Redesigning a nanobody against NAD(P)H-quinone oxidoreductase subunit I

The target is NAD(P)H-quinone oxidoreductase subunit I: MPKVSFREDRCKGCGLCITVCPKKIINFVDKLNAKGYHSANVPVNKMEECVGCAACGRICPDCVITVEKE

The starting nanobody, numbered sequentially along the chain, is: QVQLQESGGGLVQPGGSLRLSCAASGYTSDRAIDNWVRQAPGEGREWVSGIWVSDGNTYYADSVKGRFTIARDNVKNTLYLLMDSLKSDDTAVYYCARLQYDYSIRGWDAYWGQGTQVTVSS

Modelled complex:
Amino acid sequence: MPKVSFREDRCKGCGLCITVCPKKIINFVDKLNAKGYHSANVPVNKMEECVGCAACGRICPDCVITVEKE
Amino acid sequence: QVQLQESGGGLVQPGGSLRLSCAASGYTSDRAIDNWVRQAPGEGREWVSGIWVSDGNTYYADSVKGRFTIARDNVKNTLYLLMDSLKSDDTAVYYCARLQYDYSIRGWDAYWGQGTQVTVSS
């Protein structure tokens, strides 16, 4: 099962990962992270929809996304 | 459904300035972030700047800090990018992008403009 992880403390909230997700499962988090940004993540209840394409990891300018195939 | 239209691109000499505009029409929401994203020839897309609609907080890529300013006119629903001290490596097609929350799908959607060319050359 594919799994995607975000280093939310390093995310600057640009939203590029949201633009490339074919399943539209990436959300902005409502709370600000320690740097004052709305980070992105995939909610736990949407993780099973991930297809493991890694497009989000490839586009992230801050390199905060890891995609694992299982 | 949101439609975005960029304007204001052109040819400018190094050290010059330009102002880009992005007019938004259609359904819009305050739970949104507006962005400028650029793409140079033969390269991937590079995020430039963003502004959250609800609180007006602005964010910049390190490569443009101190030179570019993002702003919104909330009455006209128009996004701006003021570019100063332009360099040849700022040459790119500049796109506006809006990400907004859609309560009907309980998720975030992205909308893109067609892009406007900025060329910095002597």
């Amino acid at each position: 099962m594919p799994k995607v992880s975000f280093r939310e403390d390093r995310c600057k909230g640009c939203g590029l990962c949201i633009t490339v997700c074919p399943k539209k499962i990436i959300n902005f988090v409502d709370k600000l992270n320690a740097k004052g940004y709305h980070s992105a993540n995939v909610p736990v209840n949407k993780m099973e929809e991930c297809v493991g394409c890694a497009a989000c990891g490839r586009i992230c300018p801050d390199c905060v996304i890891t995609v694992e195939k299982e | 459904q949101v439609q975005l239209q960029e304007s204001g691109g052109g040819l400018v000499q190094p050290g010059g300035s330009l102002r880009l505009s992005c007019a938004a029409s259609g359904y819009t929401s305050d739970r949104a972030i507006d962005n400028w994203v650029r793409q140079a020839p033969g390269e991937g897309r590079e995020w430039v700047s963003g502004i959250w609609v609800s609180d007006g907080n602005t964010y910049y890529a390190d490569s443009v800090k101190g030179r570019f300013t993002i702003a919104r006119d909330n009455v006209k629903n128009t996004l701006y990018l003021l570019m100063d001290s332009l360099k040849s490596d700022d040459t790119a097609v500049y796109y506006c992008a809006r990400l907004q929350y859609d309560y009907s799908i309980r998720g975030w959607d992205a909308y893109w403009g067609q892009g406007t060319q900025v060329t910095v050359s002597s």

All the structures and binding effects described here are computed, and none has been measured.

The first mutant, Tyr59Ile in the binder's CDR2, is predicted to bind more tightly than the start. The starting nanobody has no reliable modelled position on the target, whereas the mutant settles with Ile59 against target Tyr37. A compact hydrocarbon plausibly suits that ring, though there are no earlier contacts to compare. This mutant becomes the reference, the design on which new replacements are built and judged.

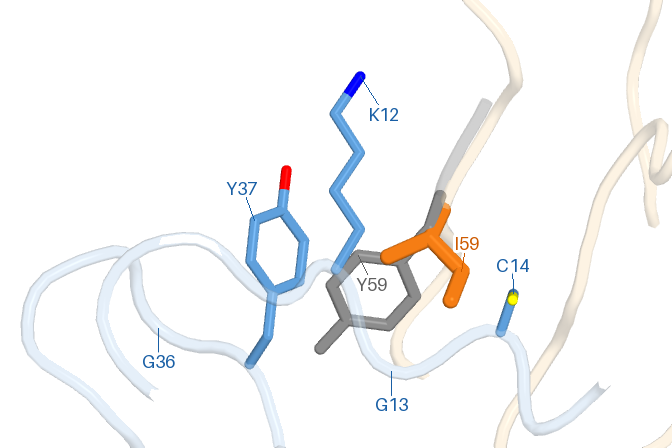
Tyr59Ile, with the old side chain gray, the new one orange, and target Lys12, Gly13, Cys14, Gly36 and Tyr37 blue. Throughout, dashed lines are the polar contacts of just the one model drawn; the description keeps to bonds found in a majority of the models.

Trp52Ile, also in CDR2, is predicted to be very harmful. The tryptophan lies against target Phe28 and His38, and without it no convincing complex forms. Isoleucine probably cannot cover both rings as the broad indole does, so Trp52 stays.

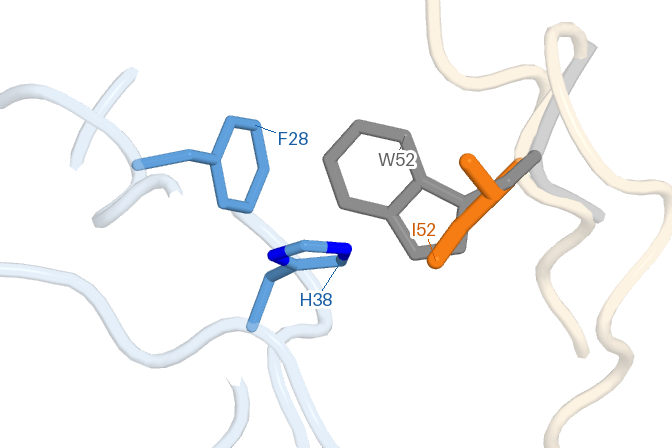
Trp52Ile overlaid on the reference pose, with target Phe28 and His38.

In CDR3, Trp108Gln ranks far lower than the reference. Trp108 rests on target Ile18, Asn27 and Phe28, and with glutamine the binder's placement becomes uncertain. A flexible, polar amide seems a poor cover for this largely hydrophobic patch.

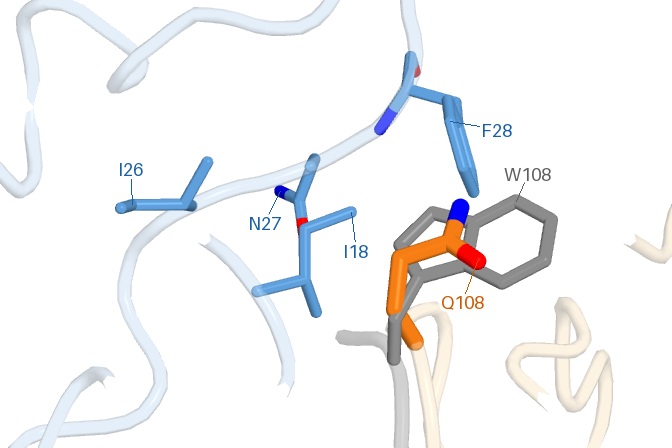
Trp108Gln beside target Ile18, Ile26, Asn27 and Phe28.

Predicted binding is reduced by Leu99Ser, in the same loop. Leucine nestles among target Gly15, Ile18, Thr19 and Phe28, while the serine mutant cannot be placed reliably. The short, polar side chain likely leaves that space underfilled.

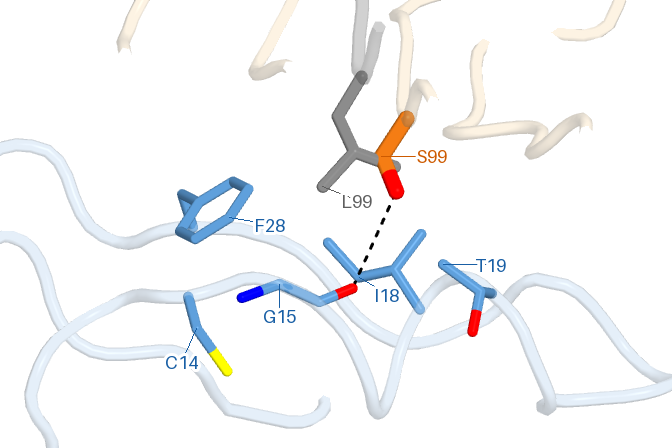
Leu99Ser among target Cys14, Gly15, Ile18, Thr19 and Phe28.

Asn35Phe in CDR1 is computed to be favorable. Asparagine only grazes target Cys14, and phenylalanine extends that light contact to Leu16 and Thr19. The binder's framework Trp47 also gains a hydrogen bond to the backbone of target Cys14. The benefit may come from this bond, from a better match to nonpolar neighbors, or both. The reference now carries Asn35Phe + Tyr59Ile.

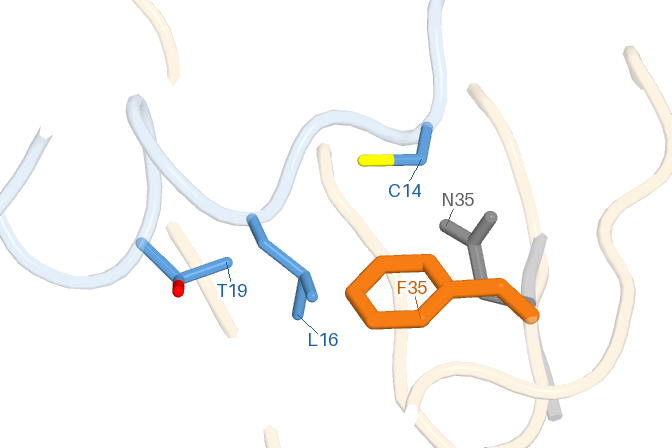
Asn35Phe near target Cys14, Leu16 and Thr19.

The CDR3 mutant Asp109Ala is predicted to bind much more weakly. Aspartate forms a salt bridge with target Lys24, which alanine's methyl group cannot do, and the mutant has no dependable binding geometry. The charge pair may help anchor the loop, and Asp109 is kept.

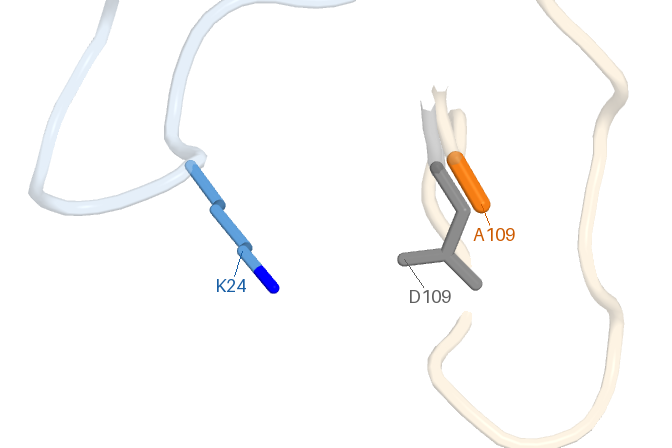
Asp109Ala opposite target Lys24.

Gly107Ser, nearby in CDR3, leaves predicted binding essentially unchanged. Glycine skims target Asn27 and Lys46, whereas serine makes a hydrogen bond to the backbone of target Lys24. That bond may only repay the cost of taking the hydroxyl out of water. The reference keeps glycine.

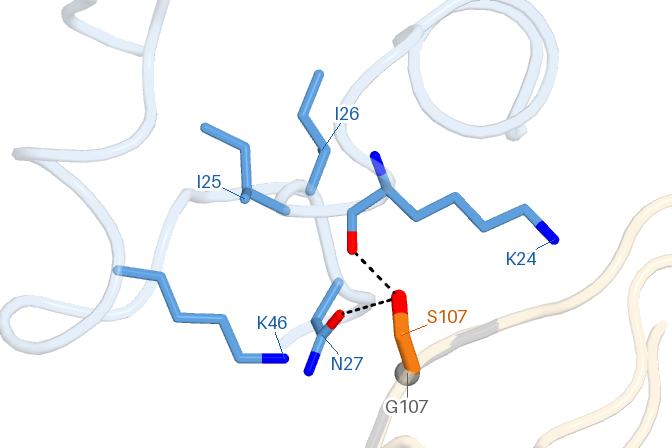
Gly107Ser with target Lys24, Ile25, Ile26, Asn27 and Lys46.

Leu99Tyr is computed to be strongly unfavorable. Leucine's fit against target Gly15, Ile18, Thr19 and Phe28 gives way to a poorly defined complex. The long, rigid phenol may be more than this space can hold.

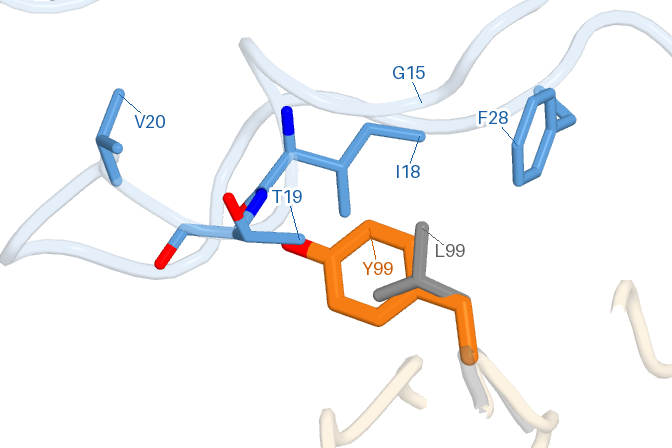
Leu99Tyr overlaid on the reference pose, with target Gly15, Ile18, Thr19, Val20 and Phe28.

Leu99Trp ranks far lower than the reference. It too leaves the binder without a reliable position on the patch that leucine occupies. Since tryptophan offers plenty of nonpolar surface, size and shape are the likelier problem.

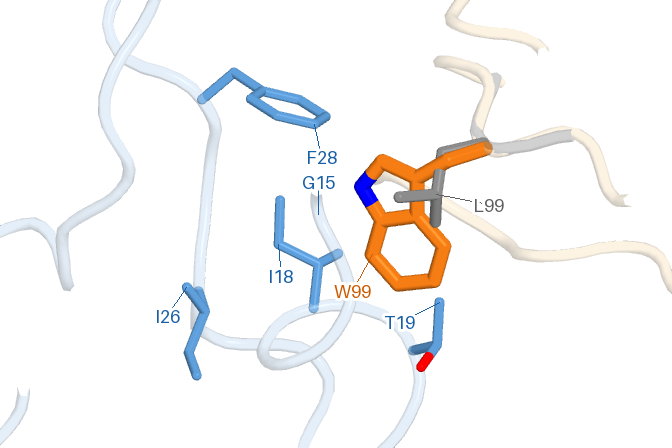
Leu99Trp overlaid on the reference pose, with target Gly15, Ile18, Thr19, Ile26 and Phe28.

Leu99Ile is predicted to be harmless. Isoleucine keeps leucine's contacts with target Gly15, Ile18, Thr19 and Phe28, although binder Trp108 loses its packing against target Ile18. The site appears to accept different branching in an aliphatic side chain of the same size. With no clear gain, Leu99 remains.

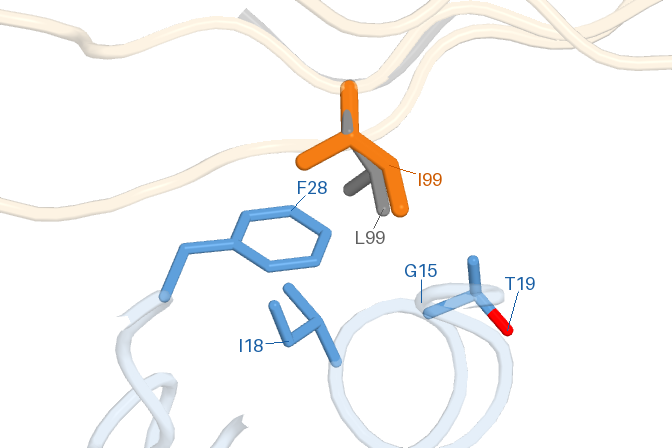
Leu99Ile among target Gly15, Ile18, Thr19 and Phe28.

With Ile33Phe in CDR1, predicted binding is greatly improved. Isoleucine meets only target Phe28, while phenylalanine reaches Cys14 as well. Elsewhere, binder Phe35 now presses against target Thr19, and the backbone of binder Ile105 gains a hydrogen bond to target Lys46. The larger ring seems to fill out the hydrophobic center and help the other contacts settle. The reference becomes Ile33Phe + Asn35Phe + Tyr59Ile.

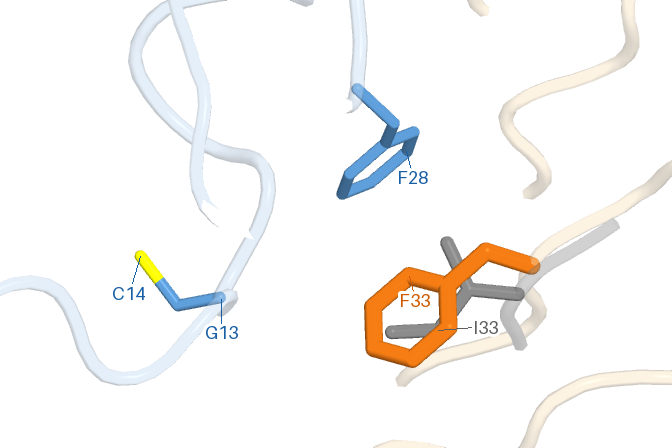
Ile33Phe beside target Gly13, Cys14 and Phe28.

Ile59Pro ranks lower than this new reference. Proline retains the contact with target Tyr37, and new polar links appear: hydrogen bonds from binder Asp55 to target His38 and from binder Asn57 to the backbone of target Gly36, plus a salt bridge from binder Asp62 to target Lys12. However, binder Arg106 loses its backbone hydrogen bond to target Asn27. Proline's constrained backbone may shift how the nanobody sits, but the contacts alone do not explain the drop.

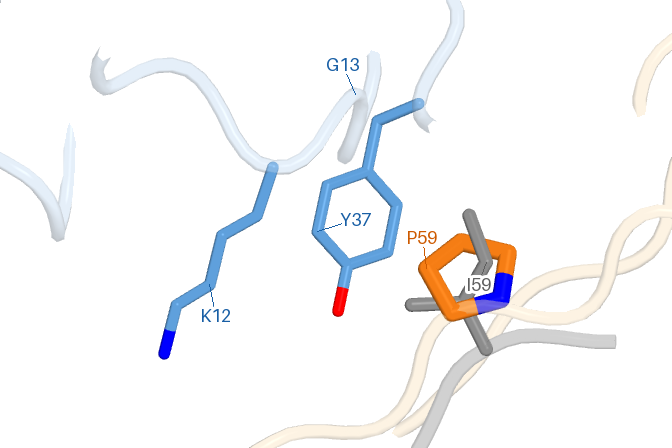
Ile59Pro with target Lys12, Gly13 and Tyr37.

Leu99Gln is predicted to be very harmful. Leucine's packing on target Gly15, Ile18, Thr19 and Phe28 is replaced by no trustworthy arrangement at all. Glutamine is close to leucine in size, which suggests that its polarity is the trouble.

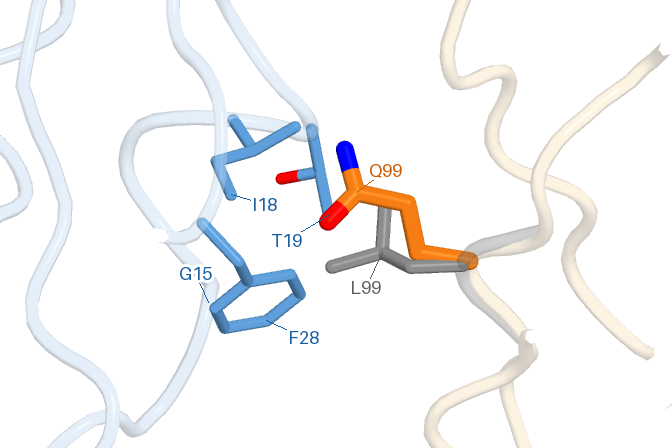
Leu99Gln overlaid on the reference pose, with target Gly15, Ile18, Thr19 and Phe28.

Phe35Leu ranks about level with the reference. The ring's packing on target Thr19 is exchanged for glancing contacts with Cys14 and Leu16, and the backbone bond from binder Arg106 to target Asn27 disappears. Position 35 may simply need a sizable hydrophobic group, aromatic or not. Phe35 is retained.

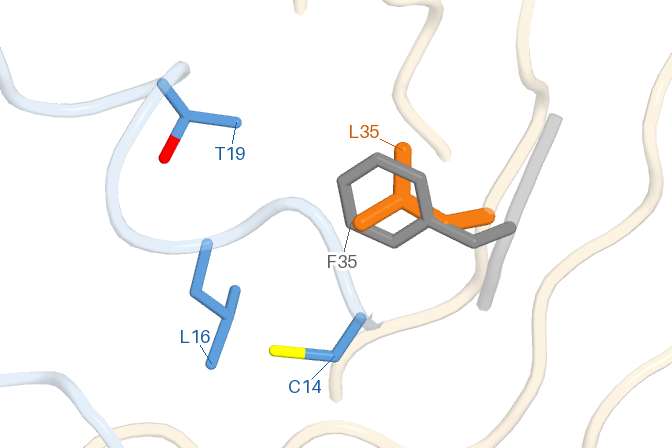
Phe35Leu near target Cys14, Leu16 and Thr19.

Predicted binding is about the same with Ile59Leu. Both isomers lean on target Tyr37, which suggests that the exact branching matters little here. The reference keeps Ile59.

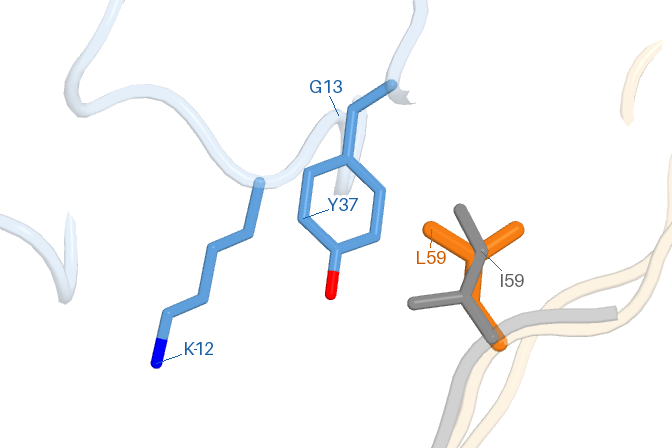
Ile59Leu with target Lys12, Gly13 and Tyr37.

The Trp52Tyr mutant is predicted to bind far more weakly. Where tryptophan covers target Phe28 and His38, tyrosine merely brushes Gly13. CDR3 is affected too, as binder Ile105 loses its packing on target Lys24 and binder Arg106 its backbone bond to target Asn27. An aromatic ring alone is apparently not enough, and the breadth of the indole may hold the whole binder in register.

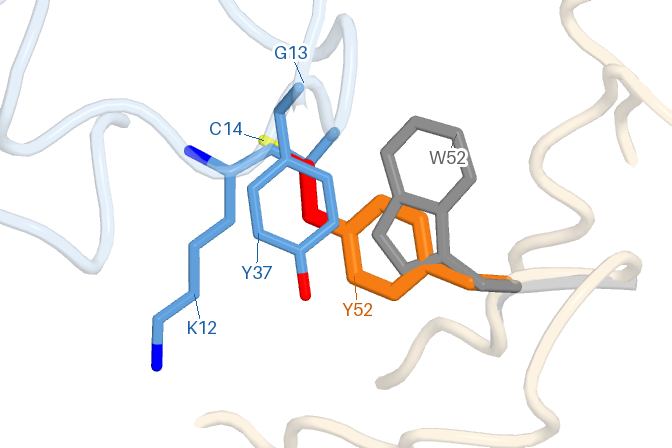
Trp52Tyr with the reference binder overlaid on the mutant's pose, beside target Lys12, Gly13, Cys14 and Tyr37.

Leu99His is computed to be highly unfavorable. Histidine preserves leucine's packing partners and even adds a hydrogen bond to the backbone of target Gly15. Binder Asp55 and Asn57 gain hydrogen bonds to target His38 and the Gly36 backbone, respectively, and binder Ile59 reaches target Gly13. In return, binder Phe35 and Ile105 lose their packing on target Thr19 and Lys24, and binder Arg106 loses its bond to target Asn27. Burying a polar ring probably carries a cost, and it may also tilt the binder toward CDR2.

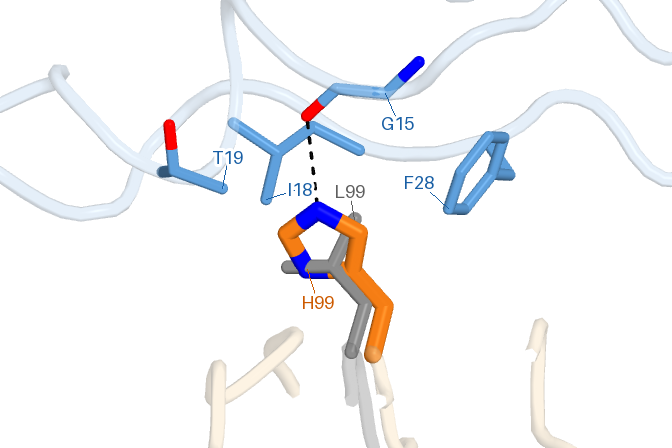
Leu99His among target Gly15, Ile18, Thr19 and Phe28.

Trp108Phe reduces predicted binding. Phenylalanine still lies against target Asn27 and Phe28 but no longer reaches Ile18. The smaller ring seems to do only part of the indole's job, although the Ile18 contact may not be the whole explanation, since Leu99Ile loses it without a clear penalty. Trp108 stays.

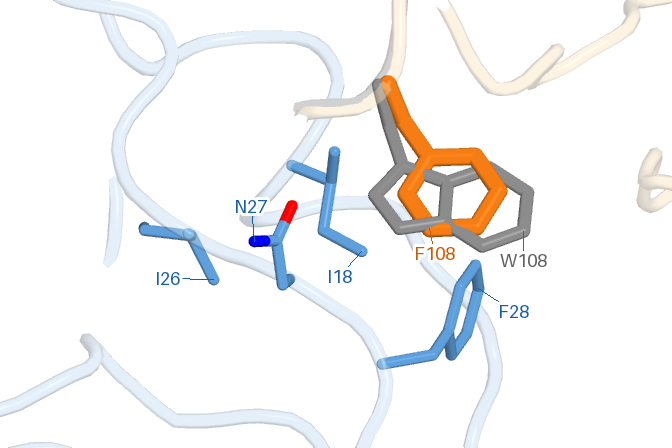
Trp108Phe beside target Ile18, Ile26, Asn27 and Phe28.

The best design overall is Ile33Phe + Asn35Phe + Tyr59Ile, which ranks far higher than the start and has a confidently predicted interface. Its sequence is: QVQLQESGGGLVQPGGSLRLSCAASGYTSDRAFDFWVRQAPGEGREWVSGIWVSDGNTIYADSVKGRFTIARDNVKNTLYLLMDSLKSDDTAVYYCARLQYDYSIRGWDAYWGQGTQVTVSS

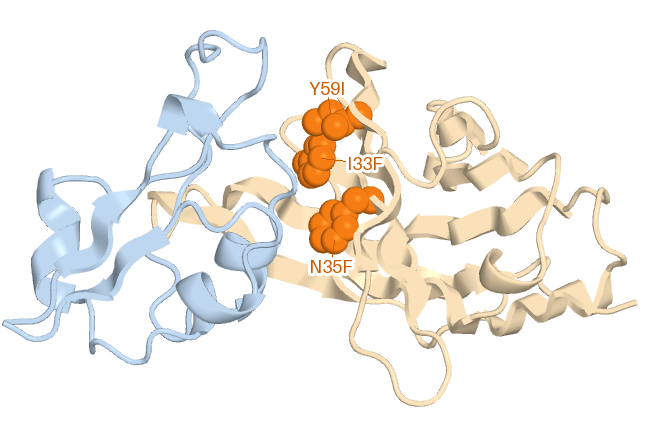
The final complex, with the target pale blue, the binder pale orange and the side chains that differ from the start as orange spheres.

The predictions favor a binder that covers the hydrophobic surface around target Phe28 with closely fitted side chains. Binder Phe33, Trp52, Leu99 and Trp108 all converge on that ring. Position 33 does much better with phenylalanine than isoleucine, positions 52 and 108 prefer tryptophan to every smaller residue tried, and position 99 calls for a medium-sized aliphatic group, leucine or isoleucine. Around this core, phenylalanine or leucine serves at 35, and isoleucine or leucine at 59 suits target Tyr37.

Among the polar contacts, the predictions support keeping binder Asp109 opposite target Lys24. The final model also shows a salt bridge from binder Arg31 to target Asp30, CDR3 backbone bonds to target Asn27 and Lys46, binder Trp47 on target Cys14 and Leu16, and binder Ala110 and Trp112 on target Thr19, though no mutant tests these directly.

The changes to avoid, by these predictions, are shrinking Trp52 or Trp108, placing a polar or bulky aromatic residue at 99, removing the charge at 109, and putting proline at 59. Extra hydrogen bonds do not by themselves improve predicted binding, and all three replacements that do improve it place a purely hydrocarbon side chain against the target.